# Side-chain replacements in a minibinder against nuclear transport factor 2

A tryptophan on a β-strand is the landmark of this site on nuclear transport factor 2 from *Periophthalmus magnuspinnatus*. Nonpolar side chains lie beside it, bordered by a helix and polar loops. All structures and binding outcomes here come from computation, and none has been measured.

Target sequence: MFSQKQHQEEAQQVGSQFVRYYYNLFDTDRQQLQNLYTPESLLYWHGEVCRGSTQISSGITNLPFNKIVHVITTDDHQLTPQNYILSMVIGQLQMDSNRPVNFHETFLLKKESQSWMLINQAFRFTS

Starting binder, 65 residues: EDEFERFVRENPRAVIKILFGNDDDIDYMSRGDIEEKALRVLRKLERRGNRFAIRFVIILIRILS

Here is the predicted structure of the unmutated complex.
């Protein structure tokens, strides 16, 4: 019981650090995001799937915007029974001079060796 | 004609506004010239073969419009 509470608190810290690192990298050097994915990773973007680190990274890199800013409003993180981290983010995304748009994003993280890898991800703009 | 090309032809000013910001020159351009400017973005995205980026742009423009 006490050990499980400590593991959940650690998952909250890791998840929080990961999503902030992810968005900072997305916003400053998005070509580097490929290193966070695996060949088996899945991104569901408005219900359509991108498969694998190459396809996902190419899609993000090729977005035709110069300035991208993510702002986190709320994030929640939990440890799954398989010791993955399940994270939920609600925030705003602004691209170039356009108004910010609300979004929801979910991350599933798996620890591989000494790194947390992004294996499942879902994103939607919200109204 | 694919989904993005049709979207550009139906919404050329929105495409320009959202991808290039407010462009005062657009008020002095013909509709055909506006469409061609917007279609150049499509051709850049298609040259890289990236359907994700194309769909991202379409959905974003629909939300912002």
């Amino acid at each position: 019981m006490f050990s499980q509470k400590q593991h959940q608190e650690e998952a909250q810290q890791v998840g929080s650090q990961f999503v902030r690192y992810y968005y900072n990298l997305f916003d400053t050097d998005r070509q580097q995001l490929q290193n966070l994915y695996t060949p088996e990773s899945l991104l569901y973007w408005h219900g359509e799937v991108c498969r694998g680190s190459t396809q996902i990274s190419s899609g993000i890199t090729n977005l035709p915007f110069n300035k991208i800013v993510h702002v986190i409003t709320t994030d929640d993180h939990q440890l799954t029974p398989q010791n993955y981290i399940l994270s939920m983010v609600i925030g705003q995304l602004q691209m170039d001079s356009n108004r910010p748009v609300n979004f929801h994003e979910t991350f599933l993280l798996k620890k591989e060796s000494q790194s947390w890898m992004l294996i499942n991800q879902a994103f939607r703009f919200t109204s | 004609e694919d989904e993005f090309e049709r979207f550009v032809r139906e919404n050329p000013r929105a495409v320009i506004k959202i991808l290039f910001g407010n462009d005062d020159d657009i008020d002095y351009m013909s509709r055909g010239d506006i469409e061609e400017k917007a279609l150049r973005v499509l051709r850049k995205l298609e040259r890289r073969g990236n359907r994700f980026a194309i769909r991202f742009v379409i959905i974003l423009i629909r939300i912002l419009s």

The binder lays its fifth helix across the target's Trp45. Replacements are always in the binder, and each variant is compared with the parent sequence, the best design up to that point.

## 1. I18R, R48S, I63Q and L64Q

Binder Ile18, Arg48 and Ile63 hydrogen-bond to target Asn98, Asn62 and Arg99, respectively, while binder Leu64 rests against target Asn98, Arg99 and Val101. Predicted binding is greatly reduced, and the starting design remains the parent sequence. No reliable complex emerges, so the damage cannot be traced to one replacement.

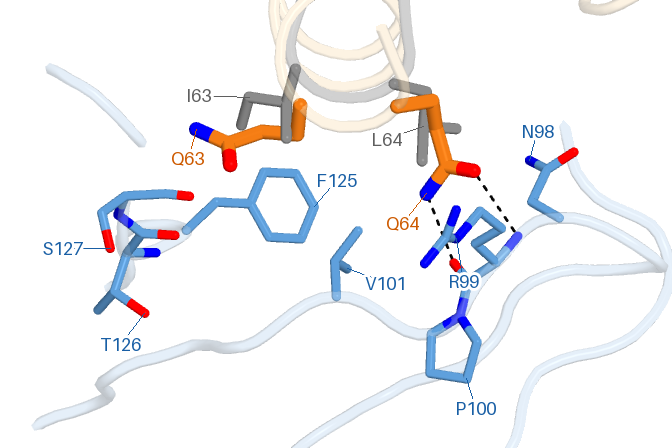
Binder replacements L64Q and I63Q near target Asn98, Arg99, Val101 and Phe125, with old side chains gray, new ones orange and target residues blue. The close-ups each come from a single predicted structure, whose polar contacts are dashed; only those that persist from model to model count as bonds in the text.

## 2. F52L

Binder Phe52 sits among target Leu43, Trp45, Cys50, Gly59, Ile60 and Leu63. The replacement is predicted to weaken binding and is dropped. Leucine keeps Trp45, Gly59 and Leu63 but loses the others, probably because it is too short to fill the pocket.

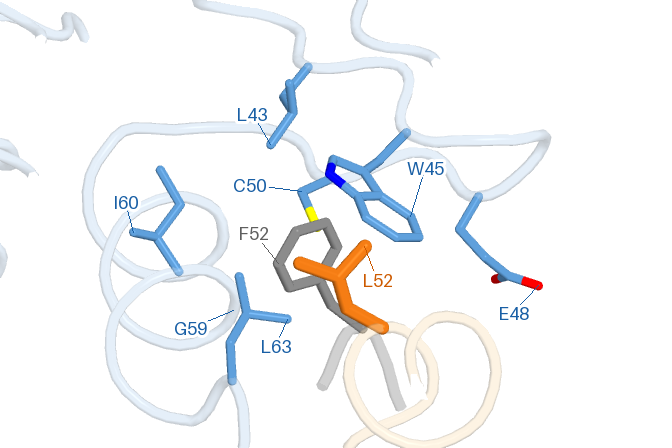
F52L among target Leu43, Trp45, Cys50 and Ile60.

## 3. I18V, L45Q, N50L and F52L

Binder Ile18 meets target Asn98, binder Leu45 touches target Pro64, and binder Asn50 hydrogen-bonds to target Ser58; Phe52 is also replaced. This variant is far less likely to bind, by the model, and is discarded. Its placement is uncertain. F52L, unfavorable alone, may explain part of the loss.

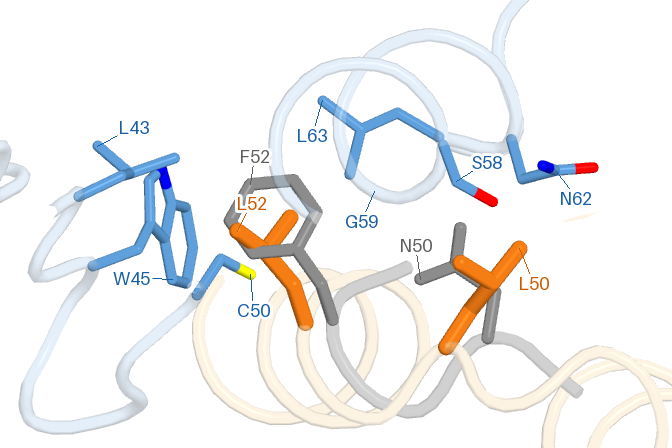
F52L and N50L near target Trp45, Ser58 and Asn62.

## 4. F56A

Binder Phe56 lies against target Trp45, Leu63, Phe65, Met95 and Phe125. The replacement is predicted to be harmful and is not kept. Alanine touches only Trp45 and Pro64, and binder Ile18 and Leu19 lose their contacts too. Removing the ring probably leaves a hollow in the nonpolar center.

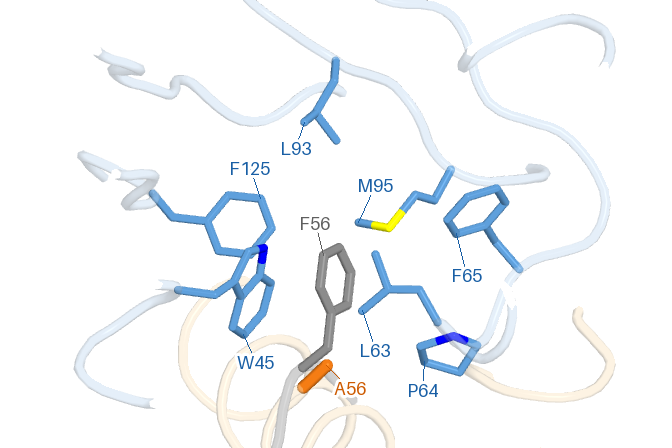
F56A beside target Trp45, Leu63, Phe65, Met95 and Phe125.

## 5. K17L

Binder Lys17, in the second helix, only grazes target Asn98. Predicted binding is sharply reduced, and lysine stays. The model finds no dependable arrangement, a result that so marginal a contact does not explain.

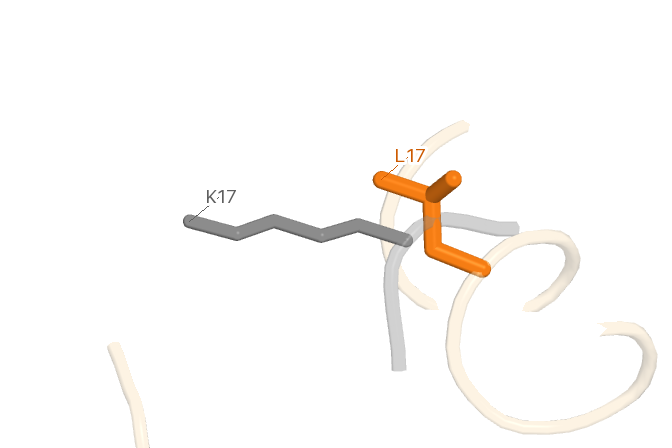
K17L, with no target residue close enough to be drawn.

## 6. A53R

Binder Ala53 nestles against target Asn62 and Leu63. The variant is much less likely to bind, by the model, and is set aside. Arginine hydrogen-bonds to the Asn62 backbone and touches Pro64, but binder Ile18 and Leu19 lose their hold on the target. The long side chain may shift the binder at a spot better suited to a small one.

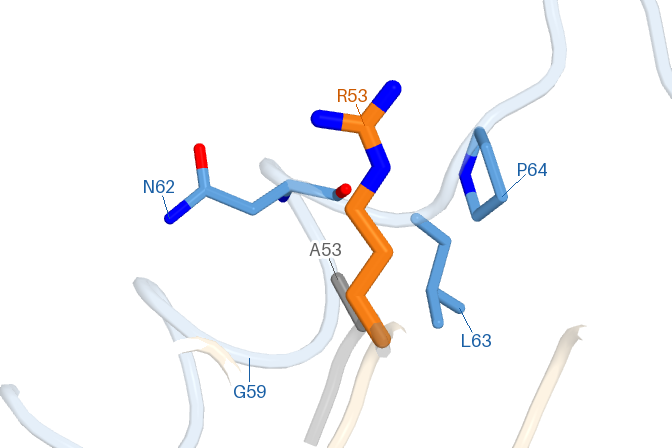
A53R near target Gly59, Asn62, Leu63 and Pro64.

## 7. I18Y, V57T, I59K and L64S

Binder Ile18 and Leu64 meet the target's Asn98 loop, binder Val57 touches target Pro64, and binder Ile59 covers target Trp45 and His46. The set is predicted to be very harmful and is dropped. No trustworthy complex results. A charge beside Trp45 could be costly, but that replacement is not isolated.

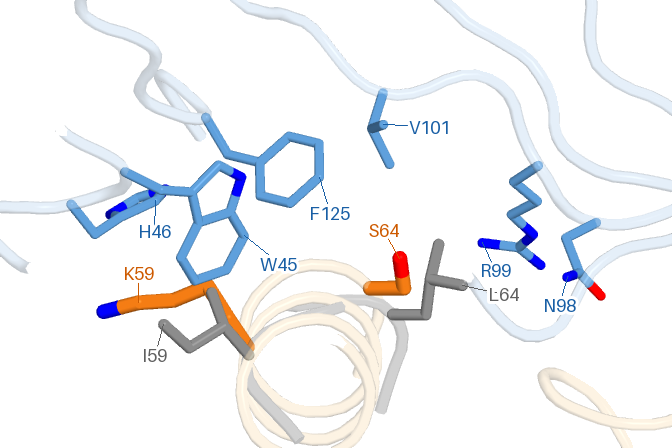
I59K and L64S near target Trp45, His46, Asn98 and Arg99.

## 8. R48M, R55L, F56L and I63V

Binder Arg48 hydrogen-bonds to target Asn62, and binder Arg55 forms a salt bridge with target Glu48. Binder Phe56 and Ile63 both reach target Phe125. Together the replacements are predicted to weaken binding greatly, and none is kept. The hydrogen bond and salt bridge disappear, and neither shortened side chain reaches Phe125. Any of these losses may contribute.

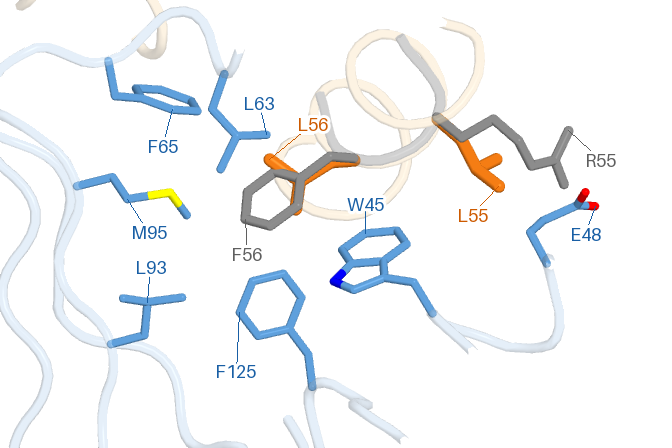
F56L and R55L near target Trp45, Glu48, Phe65 and Phe125.

## 9. F52M

Binder Phe52 occupies the pocket between the target's Trp45 and Ile60. Predicted binding is essentially unchanged, and the parent sequence stands. Methionine gives up target Leu63 but keeps Leu43, Trp45, Cys50, Gly59 and Ile60. Nonpolar reach therefore seems to matter more here than aromaticity.

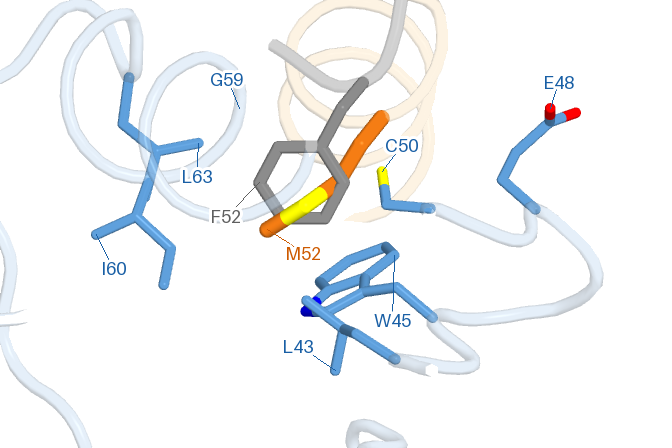
F52M among target Leu43, Trp45, Cys50 and Ile60.

## 10. R55F, F56Y, V57L and L64D

Binder Arg55 pairs with target Glu48, while binder Phe56, Val57 and Leu64 touch target Trp45, Pro64 and Val101, respectively. The model rates this variant far less likely to bind, so it is discarded. Its position is unresolved. Phenylalanine cannot form the salt bridge, and tyrosine brings a hydroxyl to a nonpolar patch, either of which might hurt.

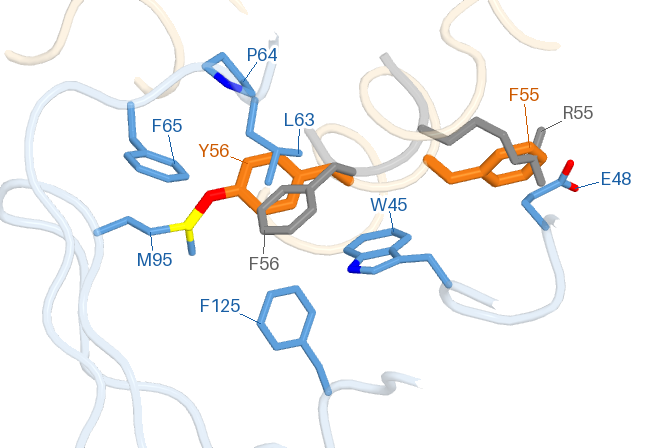
F56Y and R55F near target Trp45, Glu48, Met95 and Phe125.

## 11. L19R, R48L, F56E and L60F

Binder Leu19, Phe56 and Leu60 converge on target Phe65, and binder Arg48 hydrogen-bonds to target Asn62. Predicted binding is heavily reduced, leaving the parent sequence in place. No credible complex forms. Burying glutamate among nonpolar residues is a plausible cause, though the other replacements may share the blame.

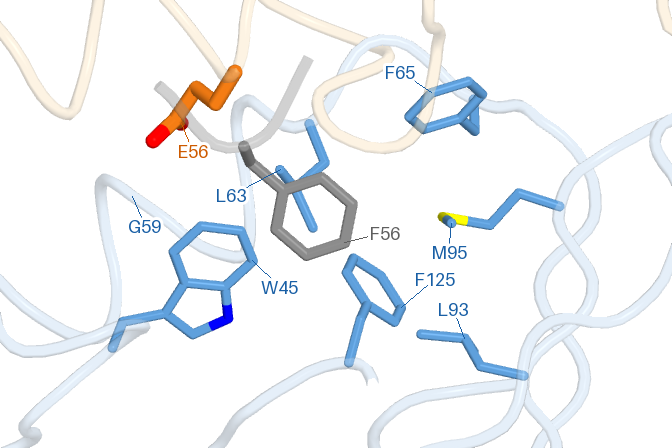
F56E, laid onto the earlier design's pose, near target Trp45, Leu63, Phe65 and Phe125.

## 12. F52Y

The ring of binder Phe52 reaches target Leu43, Cys50 and Ile60. Adding a hydroxyl is predicted to be very harmful, and phenylalanine stays. The model cannot place this variant with confidence. The pocket may lack either room or a hydrogen-bonding partner for the hydroxyl.

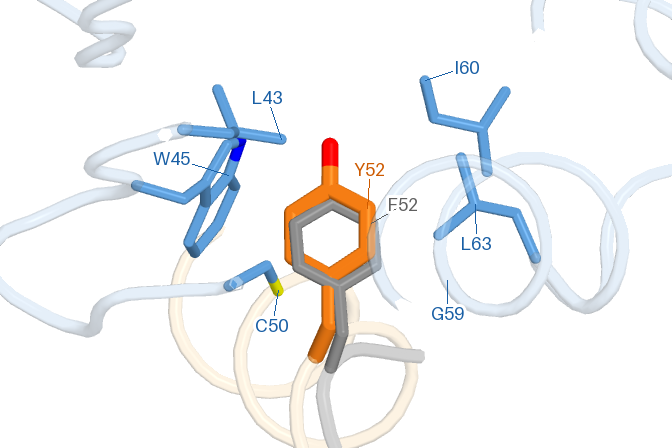
F52Y among target Leu43, Trp45, Cys50 and Ile60.

## 13. I18V, N50L, I59T and L64Q

Binder Ile18 and Leu64 meet target Asn98, binder Asn50 hydrogen-bonds to target Ser58, and binder Ile59 covers target Trp45 and His46. Predicted binding is improved, and this variant becomes the parent sequence.

Val18 keeps the backbone hydrogen bond to target Asn98 and adds Phe65. Leu50 trades hydrogen bonds for packing against target Ser58 and Asn62, while Thr59 retains the isoleucine's partners. Gln64 loses target Val101 but hydrogen-bonds to the Arg99 backbone, which may suit this polar edge. No replacement can be credited alone. I18V, N50L and L64Q also appeared in variants that fared badly, so their companions evidently matter.

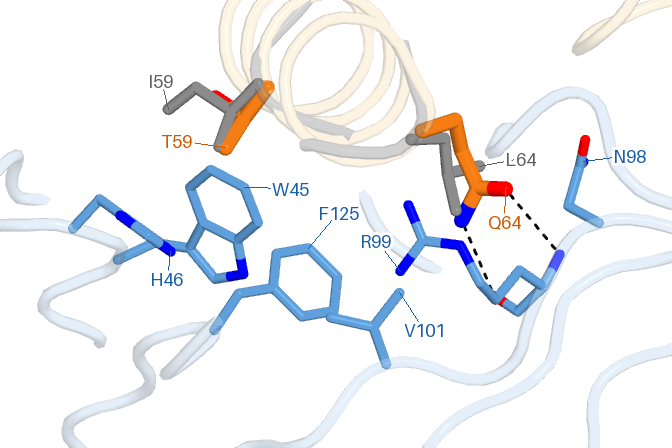
L64Q and I59T near target Trp45, His46, Asn98 and Arg99.

## 14. F56A

In the new parent sequence, binder Phe56 still spans target Trp45, Leu63, Phe65, Met95 and Phe125. The replacement is predicted to weaken binding severely and is dropped. Alanine retains only Trp45, and binder Leu19 and Val41 lose target Phe65 and Pro64, respectively. The ring probably helps seat its neighbors.

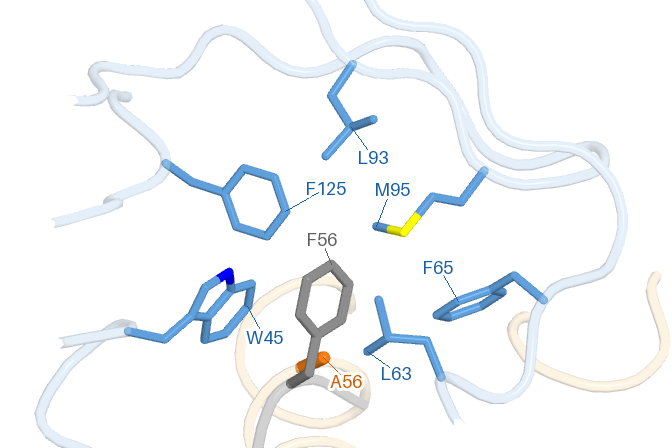
F56A beside target Trp45, Leu63, Phe65, Met95 and Phe125.

## 15. F4L

Binder Phe4, in the first helix, has no lasting contact with the target. The replacement is predicted to be helpful and joins the parent sequence. Leucine is also off the interface, yet binder Arg51, Phe52 and Ala53 gain target Glu48, Cys50 and Gly59, respectively, while binder Leu19 loses target Phe65. An adjustment within the binder's fold is possible, but the contacts do not establish a cause.

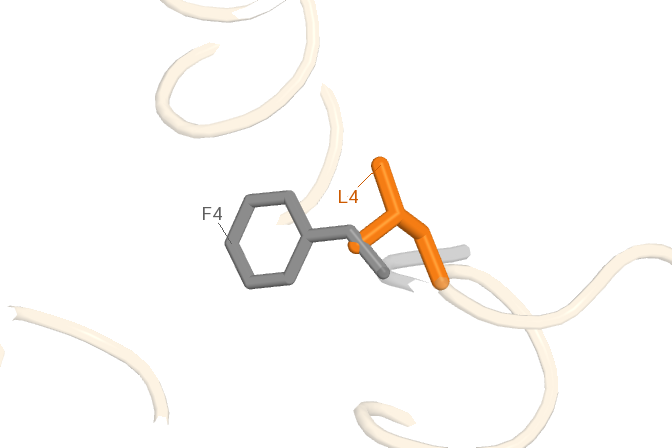
F4L, with no target residue close enough to be drawn.

## 16. F52L

Binder Phe52 now touches target Leu43, Trp45, Cys50, Gly59 and Ile60. The variant is less likely to bind, by the model, and is not kept. Leucine picks up Leu63 but again misses Leu43 and Ile60. Methionine reached both, which suggests that these contacts matter.

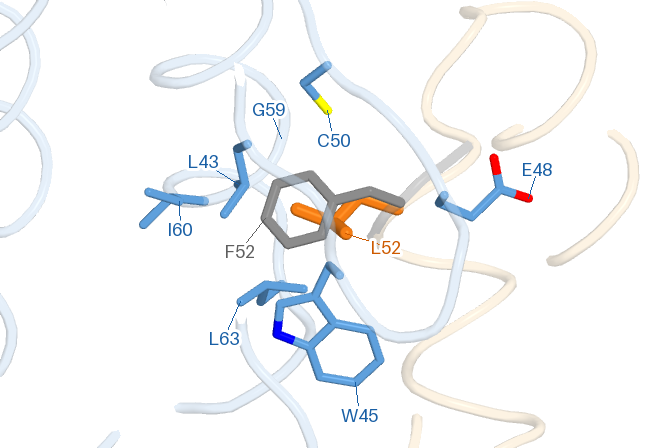
F52L among target Leu43, Trp45, Cys50 and Ile60.

## 17. R51P, A53Y, R55H and L60Y

Binder Arg51 and Arg55 form salt bridges with target Glu48. Binder Ala53 faces target Gly59, and binder Leu60 touches target Phe65 and Met95. Predicted binding is drastically reduced, and the set is discarded. No reliable structure distinguishes among the likely causes: lost charge pairing, a proline in the helix and crowding by the tyrosines.

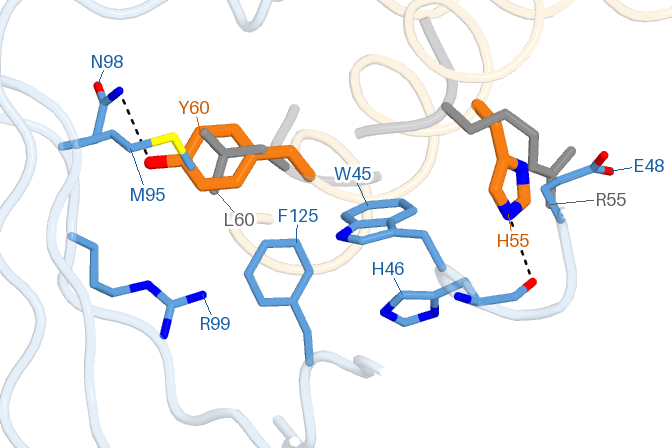
L60Y and R55H near target Trp45, Glu48, Met95 and Phe125.

## 18. L45I, L50M, F52K and Q64F

Binder Leu45 and Leu50 touch target Asn62, binder Phe52 fills its pocket, and binder Gln64 hydrogen-bonds to target Arg99. The combination is predicted to be very harmful and is dropped. The binder has no convincing placement. Lysine's charge in the nonpolar pocket is a likely contributor, though it is not tested alone.

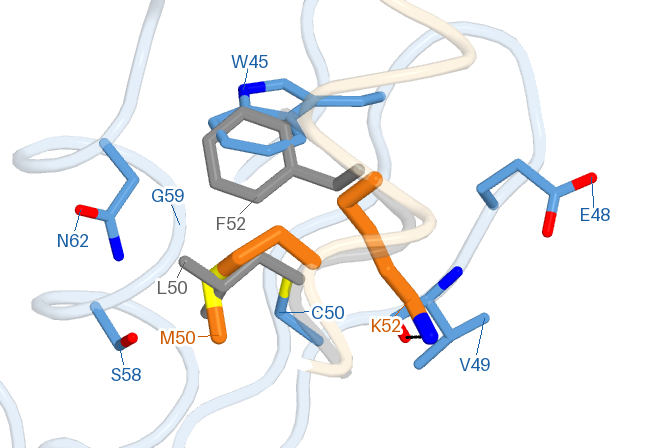
F52K and L50M near target Trp45, Cys50, Ser58 and Asn62.

## 19. F56A

With Leu4 in the binder, its Phe56 still meets target Trp45, Leu63, Phe65, Met95 and Phe125. Predicted binding is greatly reduced, and phenylalanine is retained. Alanine again touches only Trp45, apparently too small to cover this patch in any background tried.

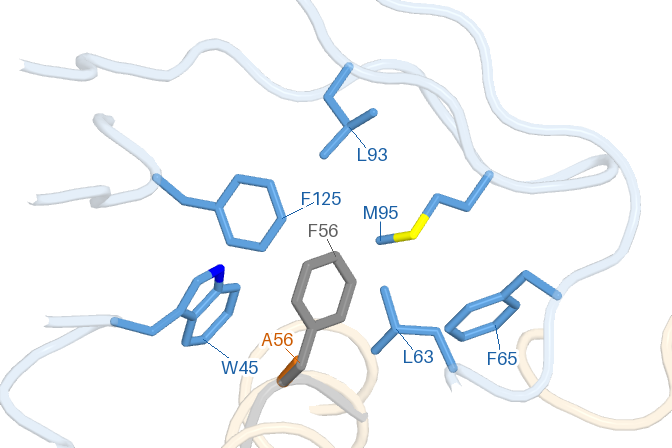
F56A beside target Trp45, Leu63, Phe65, Met95 and Phe125.

## What the predictions favor at this site

The best design is variant 15, carrying F4L, I18V, N50L, I59T and L64Q. Its modelled interface is confident, and it is far more likely to bind than the starting design, by the model.

Final sequence: EDELERFVRENPRAVIKVLFGNDDDIDYMSRGDIEEKALRVLRKLERRGLRFAIRFVITLIRIQS

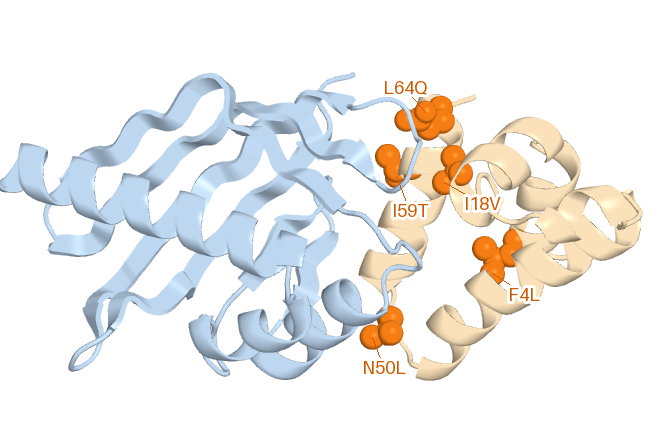
The final complex, with the target pale blue, the binder pale orange and side chains that differ from the start as orange spheres.

The predictions favor large nonpolar side chains at two binder positions beside target Trp45. Position 52 takes phenylalanine or methionine, both of which reach target Leu43 and Ile60. Position 56 favors phenylalanine, spanning target Leu63, Phe65, Met95 and Phe125. Binder Val57, Leu60 and Ile63 extend this nonpolar face, and a small residue at 53 appears to suit the close approach to the target's helix.

Evidence at the rim comes from grouped replacements and is less certain. The favored binder has Arg51 and Arg55 against target Glu48, Arg48 and Leu50 against target Asn62, Thr59 against target Trp45, and Val18 and Gln64 against the target's Asn98–Arg99 loop. Away from the main interface, the model prefers leucine at binder position 4 and lysine at 17, for unclear reasons.

The predictions argue against leucine or tyrosine at binder position 52, arginine at 53, alanine at 56 and, more tentatively, any charge at 52 or 56.